# Shaping a minibinder against a helical face of a Bacteroidota RNA-binding protein

The surface this binder covers is helical, with a hydrophobic strip of methionine, isoleucine, tryptophan and leucine flanked by charged side chains. It belongs to an RNA-binding protein from Bacteroidota, and the sequence shown may be just one domain.

Target: MFSGNKEKKMSAAIKEWLNENNLDSKIEETRLMSEWENIVGSLINEHTVSKRIDKGVLYIKLDSASLRHELSYARDKLKNNLNKTVGKEVIINIVFT

Starting binder, 72 residues: SSLRRFRRGIRDFAAAIRRDPSIEISPESLRDVALAYNAVRYLQGLPPKADPDNVSQAEAKSAVRAIYDYLN

A model of the two together, with the target as the first chain:
Amino acid sequence: MFSGNKEKKMSAAIKEWLNENNLDSKIEETRLMSEWENIVGSLINEHTVSKRIDKGVLYIKLDSASLRHELSYARDKLKNNLNKTVGKEVIINIVFT
Amino acid sequence: SSLRRFRRGIRDFAAAIRRDPSIEISPESLRDVALAYNAVRYLQGLPPKADPDNVSQAEAKSAVRAIYDYLN
């Protein structure tokens, strides 16, 4: 009959769990990394070995030294575009490895 | 801990859905379930899948079951 009480308790518990574990932040980081191909295109994405975020820094491992060199000149522009796509400042820097 | 309350809240609501599958979930709770589902996906190494601002009743009920299965 009154699932509203259980619904509200579930809703509150979800919010508490997400906040205490910083999972909202981690979801936004995952969303940002999922936009990588949309921002850089399929060619660069095919050369991207791994993506991870740690302490606001996006680490991009590339299997092409020439792409690492070229993309390093666009670091700030890429950062701004990625953050803009997510709608908030998720990353403060990009490191190409 | 917040994990214990989260697990219990999900368990109790999943049971409520089983007892009455026609339950209508509020917009706020639809959003919260989608966020929790995306968080569970994050913990499994998967990208987010649900759009918290566009979640159907069926999608949310399915997500509650998926979250329950993850927690248990």

The binder's first two helices lie against the target's M10, I14, W17, L23 and I27, while polar side chains reach its E7, S11, K15, E16 and E20. All structures and binding effects here come from computation rather than measurement. Each round mutates the parent sequence, meaning the best design so far, and is compared with it.

## Round 1

The I to M change at position 25 is predicted to be about neutral for binding. This loop residue goes from grazing the target's E7 to resting against it, but nonpolar contact with a glutamate presumably earns little. The parent sequence stays.

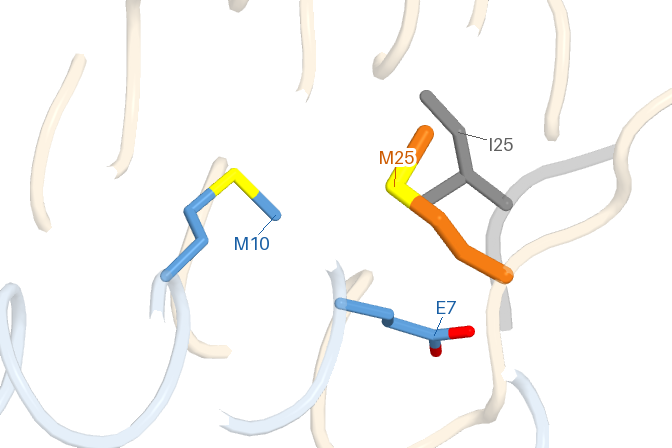
I to M at binder position 25 beside the target's E7 and M10, with the old side chain gray, the new one orange and target residues blue. Throughout, dashed lines are the polar contacts of just the one model drawn; the text follows the consensus of the predictions, so the two can differ.

## Round 2

Swapping F for Y at position 13 is expected to leave a weaker binder. Either ring, projecting from helix 1, lies against the target's K6, E7 and M10. The binder's L3 loses its packing on target W17, but the contacts give no clear reason why the added hydroxyl should cost anything. F13 stays.

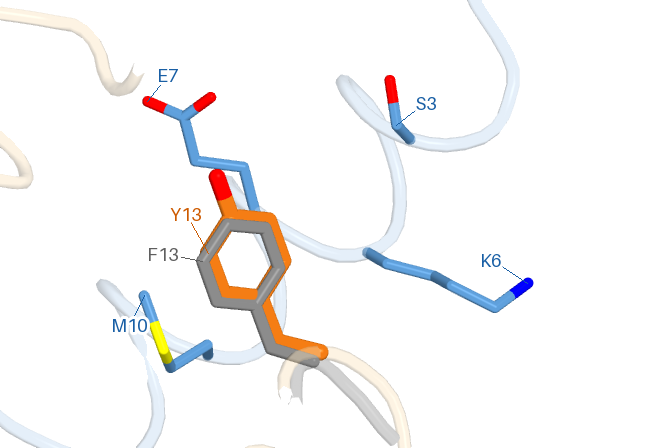
F to Y at binder position 13, with the target's S3, K6, E7 and M10.

## Round 3

F to L at position 6 likely leaves complex formation about unaffected in the model. The leucine, in helix 1, keeps the phenylalanine's contacts with target I14 and W17 and adds A13, while binder L3 again slips off W17. An aromatic ring seems unnecessary here, but the mutation is not kept.

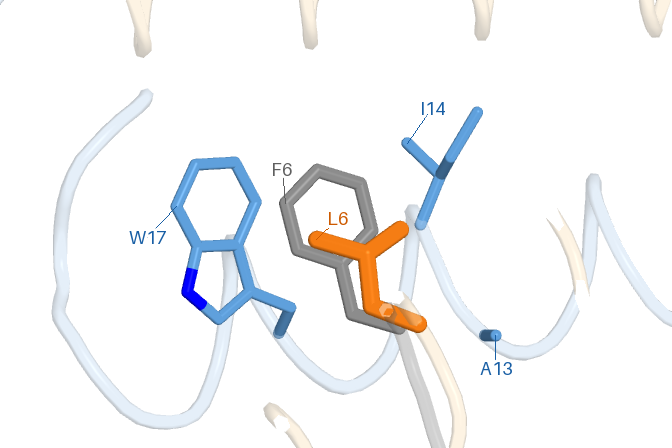
F to L at binder position 6, with the target's A13, I14 and W17.

## Round 4

Combining F to L at position 6, F to Y at position 13 and Y to V at position 42 is predicted to help binding. L6 and Y13 make the contacts they made singly, and binder L3 still loses its packing on target W17. In helix 2, Y42 lay on the target's L23 and K26, whereas valine sits against K26, I27 and T30.

Since neither helix 1 mutation helped alone, I suspect the compact valine, though the three may cooperate. All three enter the parent sequence.

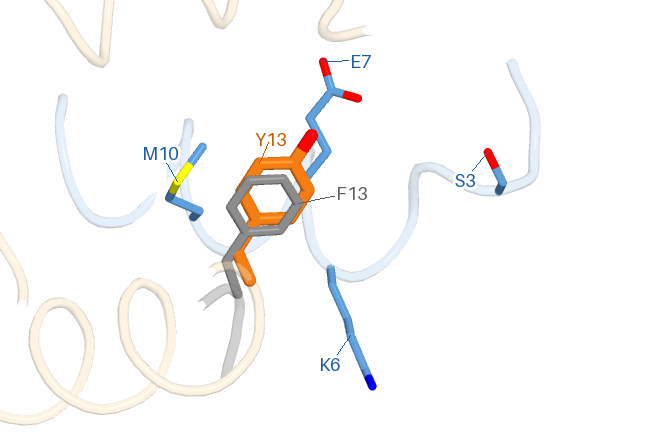
F to Y at binder position 13, one of this round's mutations, with the target's S3, K6, E7 and M10.

## Round 5

Swapping L for P at position 6, E for Q at position 24 and D for E at position 32 is expected to leave a much weaker binder. Proline, which tends to distort helices, keeps only target W17. Nearby, binder S2 loses packing and R5 its salt bridge to target E16, although binder I10 gains target I14 and binder L71 gains W17.

In helix 2, D32 hydrogen-bonded to target S11, touched I14 and formed a salt bridge with K15; the longer glutamate merely leans on K15. Loop position 24 skims target E7 either way. Positions 6 and 32 are both plausible culprits, and nothing is kept.

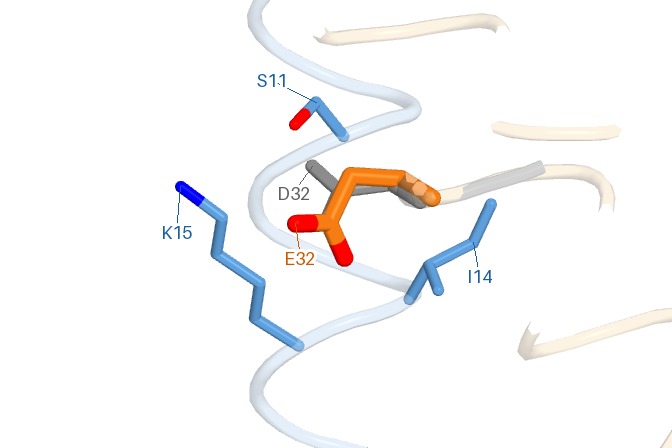
D to E at binder position 32, with the target's S11, I14 and K15.

## Round 6

N to V at position 38 strongly disfavors complex formation in the model. Both side chains touch target I27 from helix 2, but binder V42 now loses target K26 and I27, and binder L35 loses target L18. Binder S2 gains only some packing on target E20. The branched valine may change how helix 2 seats, so N38 stays.

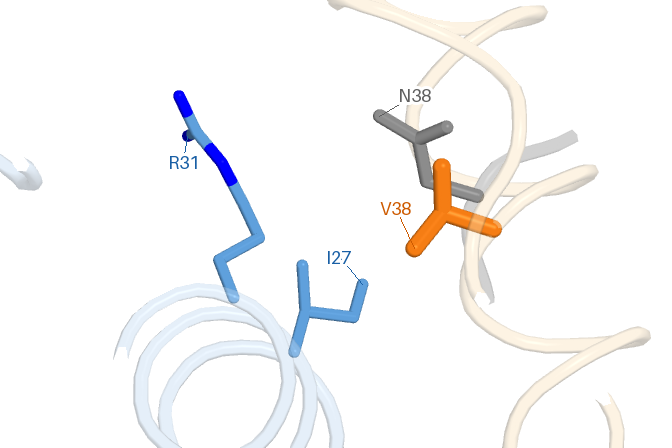
N to V at binder position 38, with the target's I27 and R31.

## Round 7

Changing R to N at position 5, L to I at position 6 and V to H at position 42 is predicted to hurt binding badly. N5 trades the salt bridge with target E16 for a hydrogen bond, while I6 keeps leucine's partners. H42 gives up valine's packing and only brushes the target's L23 and K26. Binder P48 also comes off target I27 and R31, and binder L35 off target L18. Contacts thus weaken at both ends of the site, and the set is dropped.

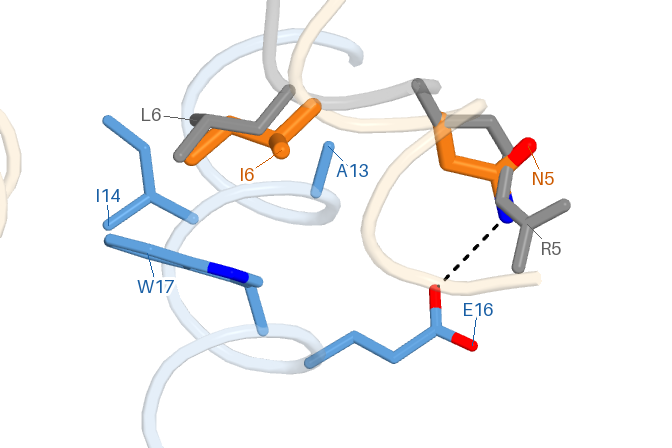
L to I at binder position 6 and R to N at position 5, with the target's A13, I14, E16 and W17.

## Round 8

Swapping V for L at position 40, V for S at position 42 and P for K at position 47 is expected to leave a far weaker binder. The pose shifts. Position 40, in helix 2, exchanges a glancing contact with target W17 for one with I14. Neither S42 nor K47, in the loop where proline grazed target T30, holds a steady contact. Binder N38 and P48 lose target I27, and binder L43 loses target L23. This end of the interface appears to come unseated, and the parent sequence stands.

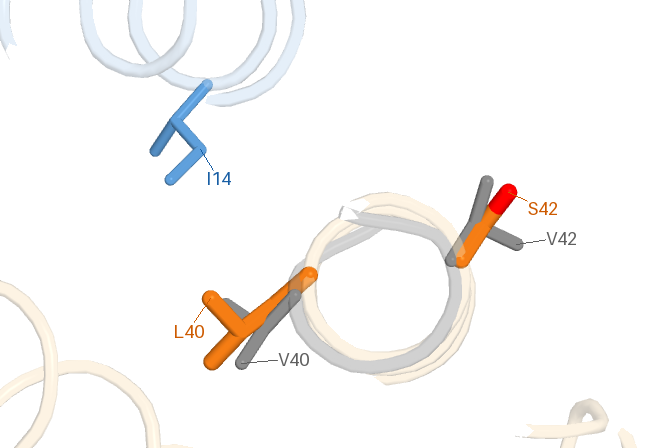
V to S at binder position 42 and V to L at position 40 near the target's I14, with the old binder laid onto the new pose.

## Round 9

Together, E to H at position 24, D to Y at position 32 and L to F at position 43 strongly disfavor the modelled complex. H24 stays peripheral, and F43 in helix 2 keeps leucine's contacts with target W17 and L23. Y32 lies on the target's I14 and K15 but loses the S11 hydrogen bond and K15 salt bridge. Binder S29 picks up S11, but binder E28 also loses its bridge to K15. Leaving that lysine unpaired may be the main cost. None is kept.

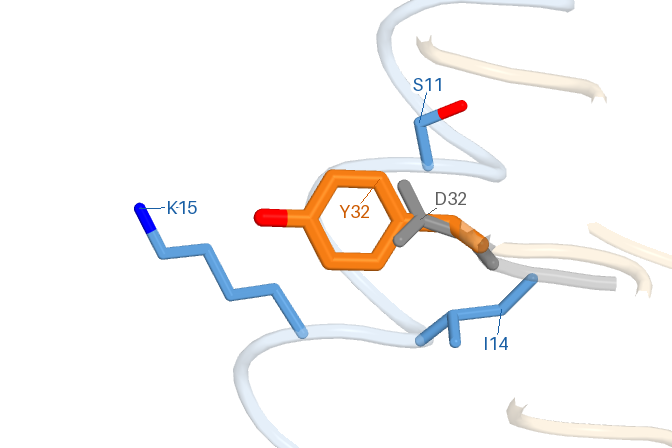
D to Y at binder position 32, with the target's S11, I14 and K15.

## Round 10

Changing L to A at position 30, L to K at position 35 and V to Y at position 42, all in helix 2, is predicted to hurt binding. Position 30 has no stable target contact either way, and K35 still touches target L18, presumably through its aliphatic stem. Y42 returns to the target's L23 and K26, giving up I27 and T30. The parent sequence is unchanged.

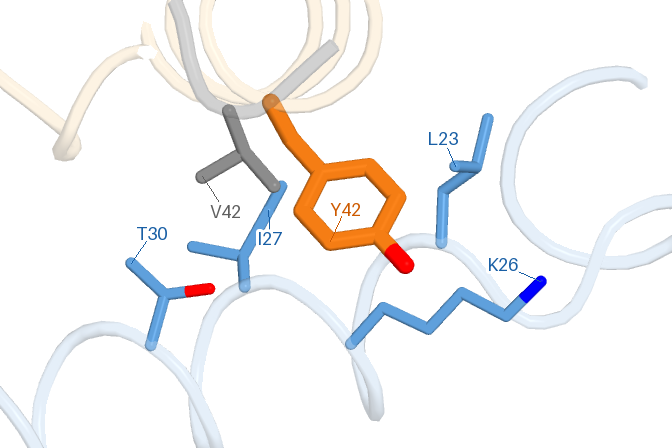
V to Y at binder position 42, with the target's L23, K26, I27 and T30.

## Round 11

Swapping S for A at position 29 is expected to leave a roughly equally good binder. Alanine, in helix 2, still touches target E7 but cannot hydrogen-bond to it through its side chain. Binder Y13 now bonds to E7, which may compensate, while binder S2 slips off target W17. S29 stays.

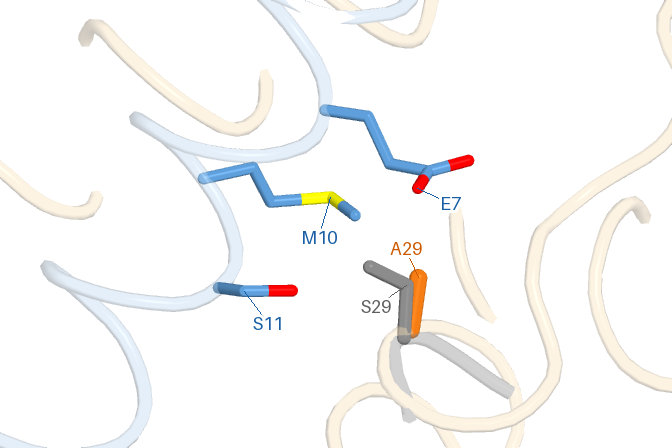
S to A at binder position 29, with the target's E7, M10 and S11.

## Round 12

Together, I to V at position 25, S to A at position 26 and D to M at position 32 strongly disfavor complex formation in the model. V25 only skims target E7, as isoleucine did. In the same loop, A26 keeps the backbone hydrogen bond to E7 but loses the side-chain one. M32 covers the target's S11, I14 and K15 without aspartate's polar bonds, although binder S29 bonds to S11. Either polar loss could be responsible, and the set is discarded.

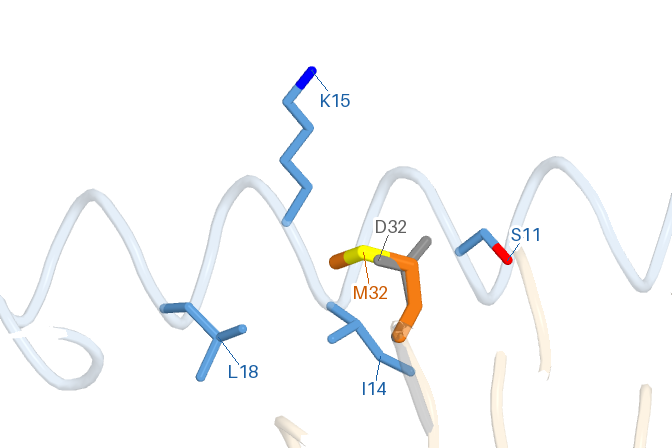
D to M at binder position 32, with the target's S11, I14, K15 and L18.

## Round 13

Changing A to L at position 16, L to K at position 35 and V to Y at position 42 is predicted to hurt binding. In helix 1, L16 reaches the target's S3 and K6, where alanine scarcely met K6. K35 and Y42 behave as in round 10, and the extra contact does not rescue them. Nothing carries forward.

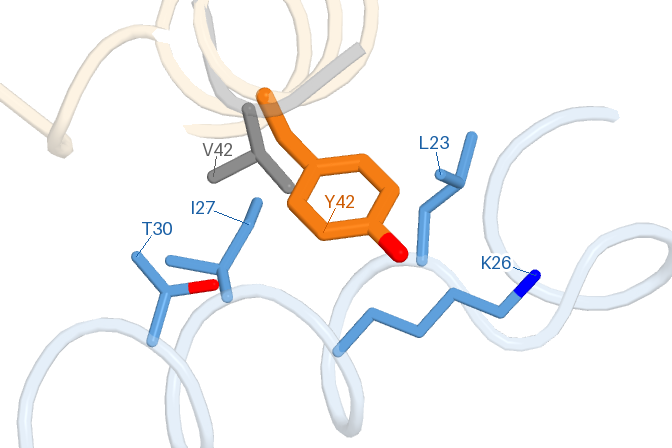
V to Y at binder position 42, one of this round's mutations, with the target's L23, K26, I27 and T30.

## Round 14

Swapping V for Y at position 42 alone is expected to leave a weaker binder. The ring again takes the target's L23 and K26 instead of K26, I27 and T30. This isolates valine's advantage, plausibly a closer fit against I27 and T30, and could account for rounds 10 and 13 without blaming K35. V42 stays.

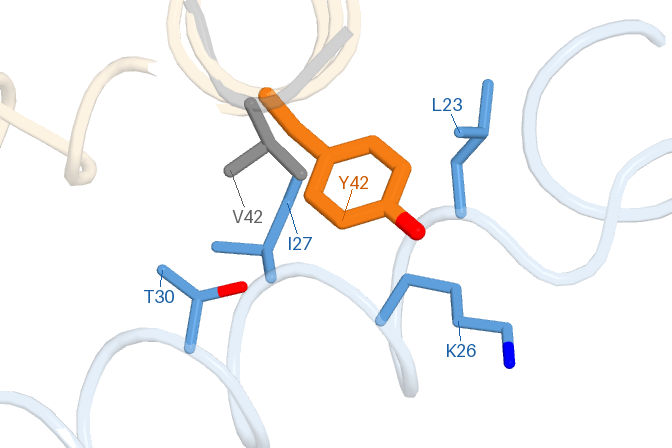
V to Y alone at binder position 42, with the target's L23, K26, I27 and T30.

## Round 15

L to T at position 35 likely favors complex formation in the model. Both residues touch target L18, so the contacts do not explain the gain. A smaller, partly polar side chain may suit this spot near target D24. T35 joins the parent sequence.

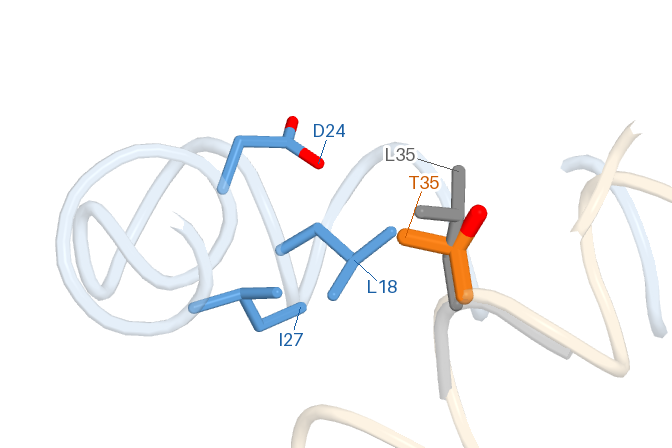
L to T at binder position 35, with the target's L18, D24 and I27.

## Round 16

Changing S to T at position 2, R to E at position 5 and L to G at position 6 is predicted to hurt binding severely. No reliable pose emerges, so I can only reason from the old contacts. S2 hydrogen-bonded to target E20, R5 paired with target E16, and L6 covered target A13, I14 and W17. Glutamate would put like charges together, and glycine would remove the packing and loosen helix 1. All three are dropped.

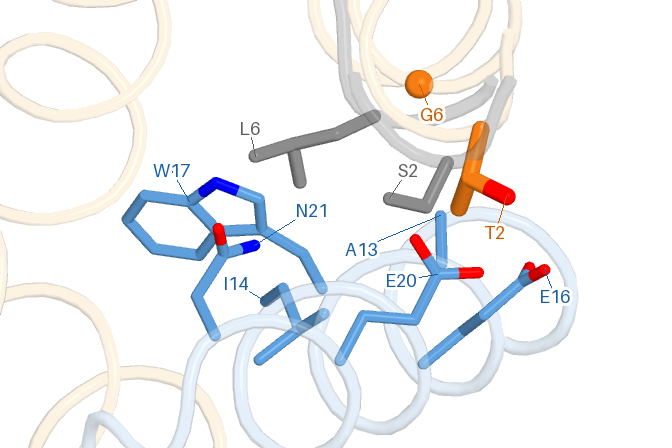
S to T at binder position 2 and L to G at position 6, with the variant laid onto the earlier design's pose beside the target's A13, I14, E16, W17, E20 and N21.

## Round 17

Swapping L for D at position 3, L for V at position 6 and D for L at position 12, all in helix 1, is expected to leave an about equally good binder. D3 hydrogen-bonds to target W17, which leucine only grazed. V6 keeps the target's A13, I14 and W17, and position 12 rests on target K6 either way. Offsetting effects remain possible, and the parent sequence stands.

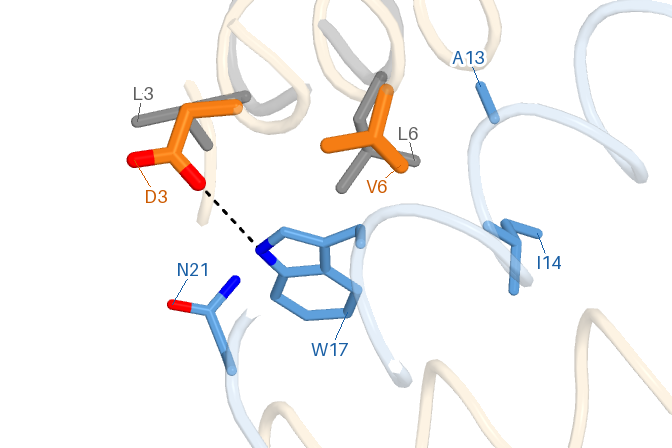
L to V at binder position 6 and L to D at position 3, with the target's A13, I14, W17 and N21.

## What this target wants

The best design comes from round 15, carrying L6, Y13, T35 and V42. Its modelled interface is confident, and it is predicted to bind far better than the start.

Final binder: SSLRRLRRGIRDYAAAIRRDPSIEISPESLRDVATAYNAVRVLQGLPPKADPDNVSQAEAKSAVRAIYDYLN

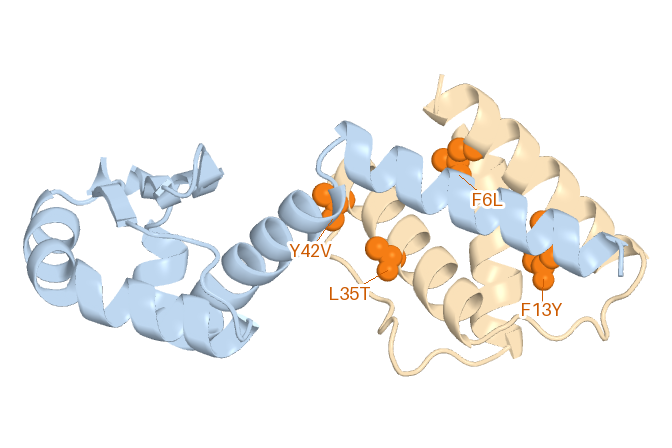
The whole final complex, with the target pale blue, the binder pale orange and side chains that differ from the start as orange spheres.

The predictions favor nonpolar cover for the target's M10, I14, W17 and L23, supplied by binder positions 6, 10, 33, 36, 39 and 43. Position 6 accepts several hydrophobic shapes, whereas designs with proline or glycine there fare badly. Tyrosine at 13 comes along without showing a benefit of its own.

The clearest preferences lie along helix 2: threonine over leucine at 35, asparagine over valine at 38, and valine over tyrosine at 42. The last two positions join binder P48 around target I27.

At the edges, the predictions favor keeping binder R5 with target E16, binder S26 with target E7, and especially binder D32 with target S11 and K15, although these were only mutated alongside other positions. Avoid trading those polar pairings for bulk, and check whether a mutation that keeps its own contacts unseats its neighbors.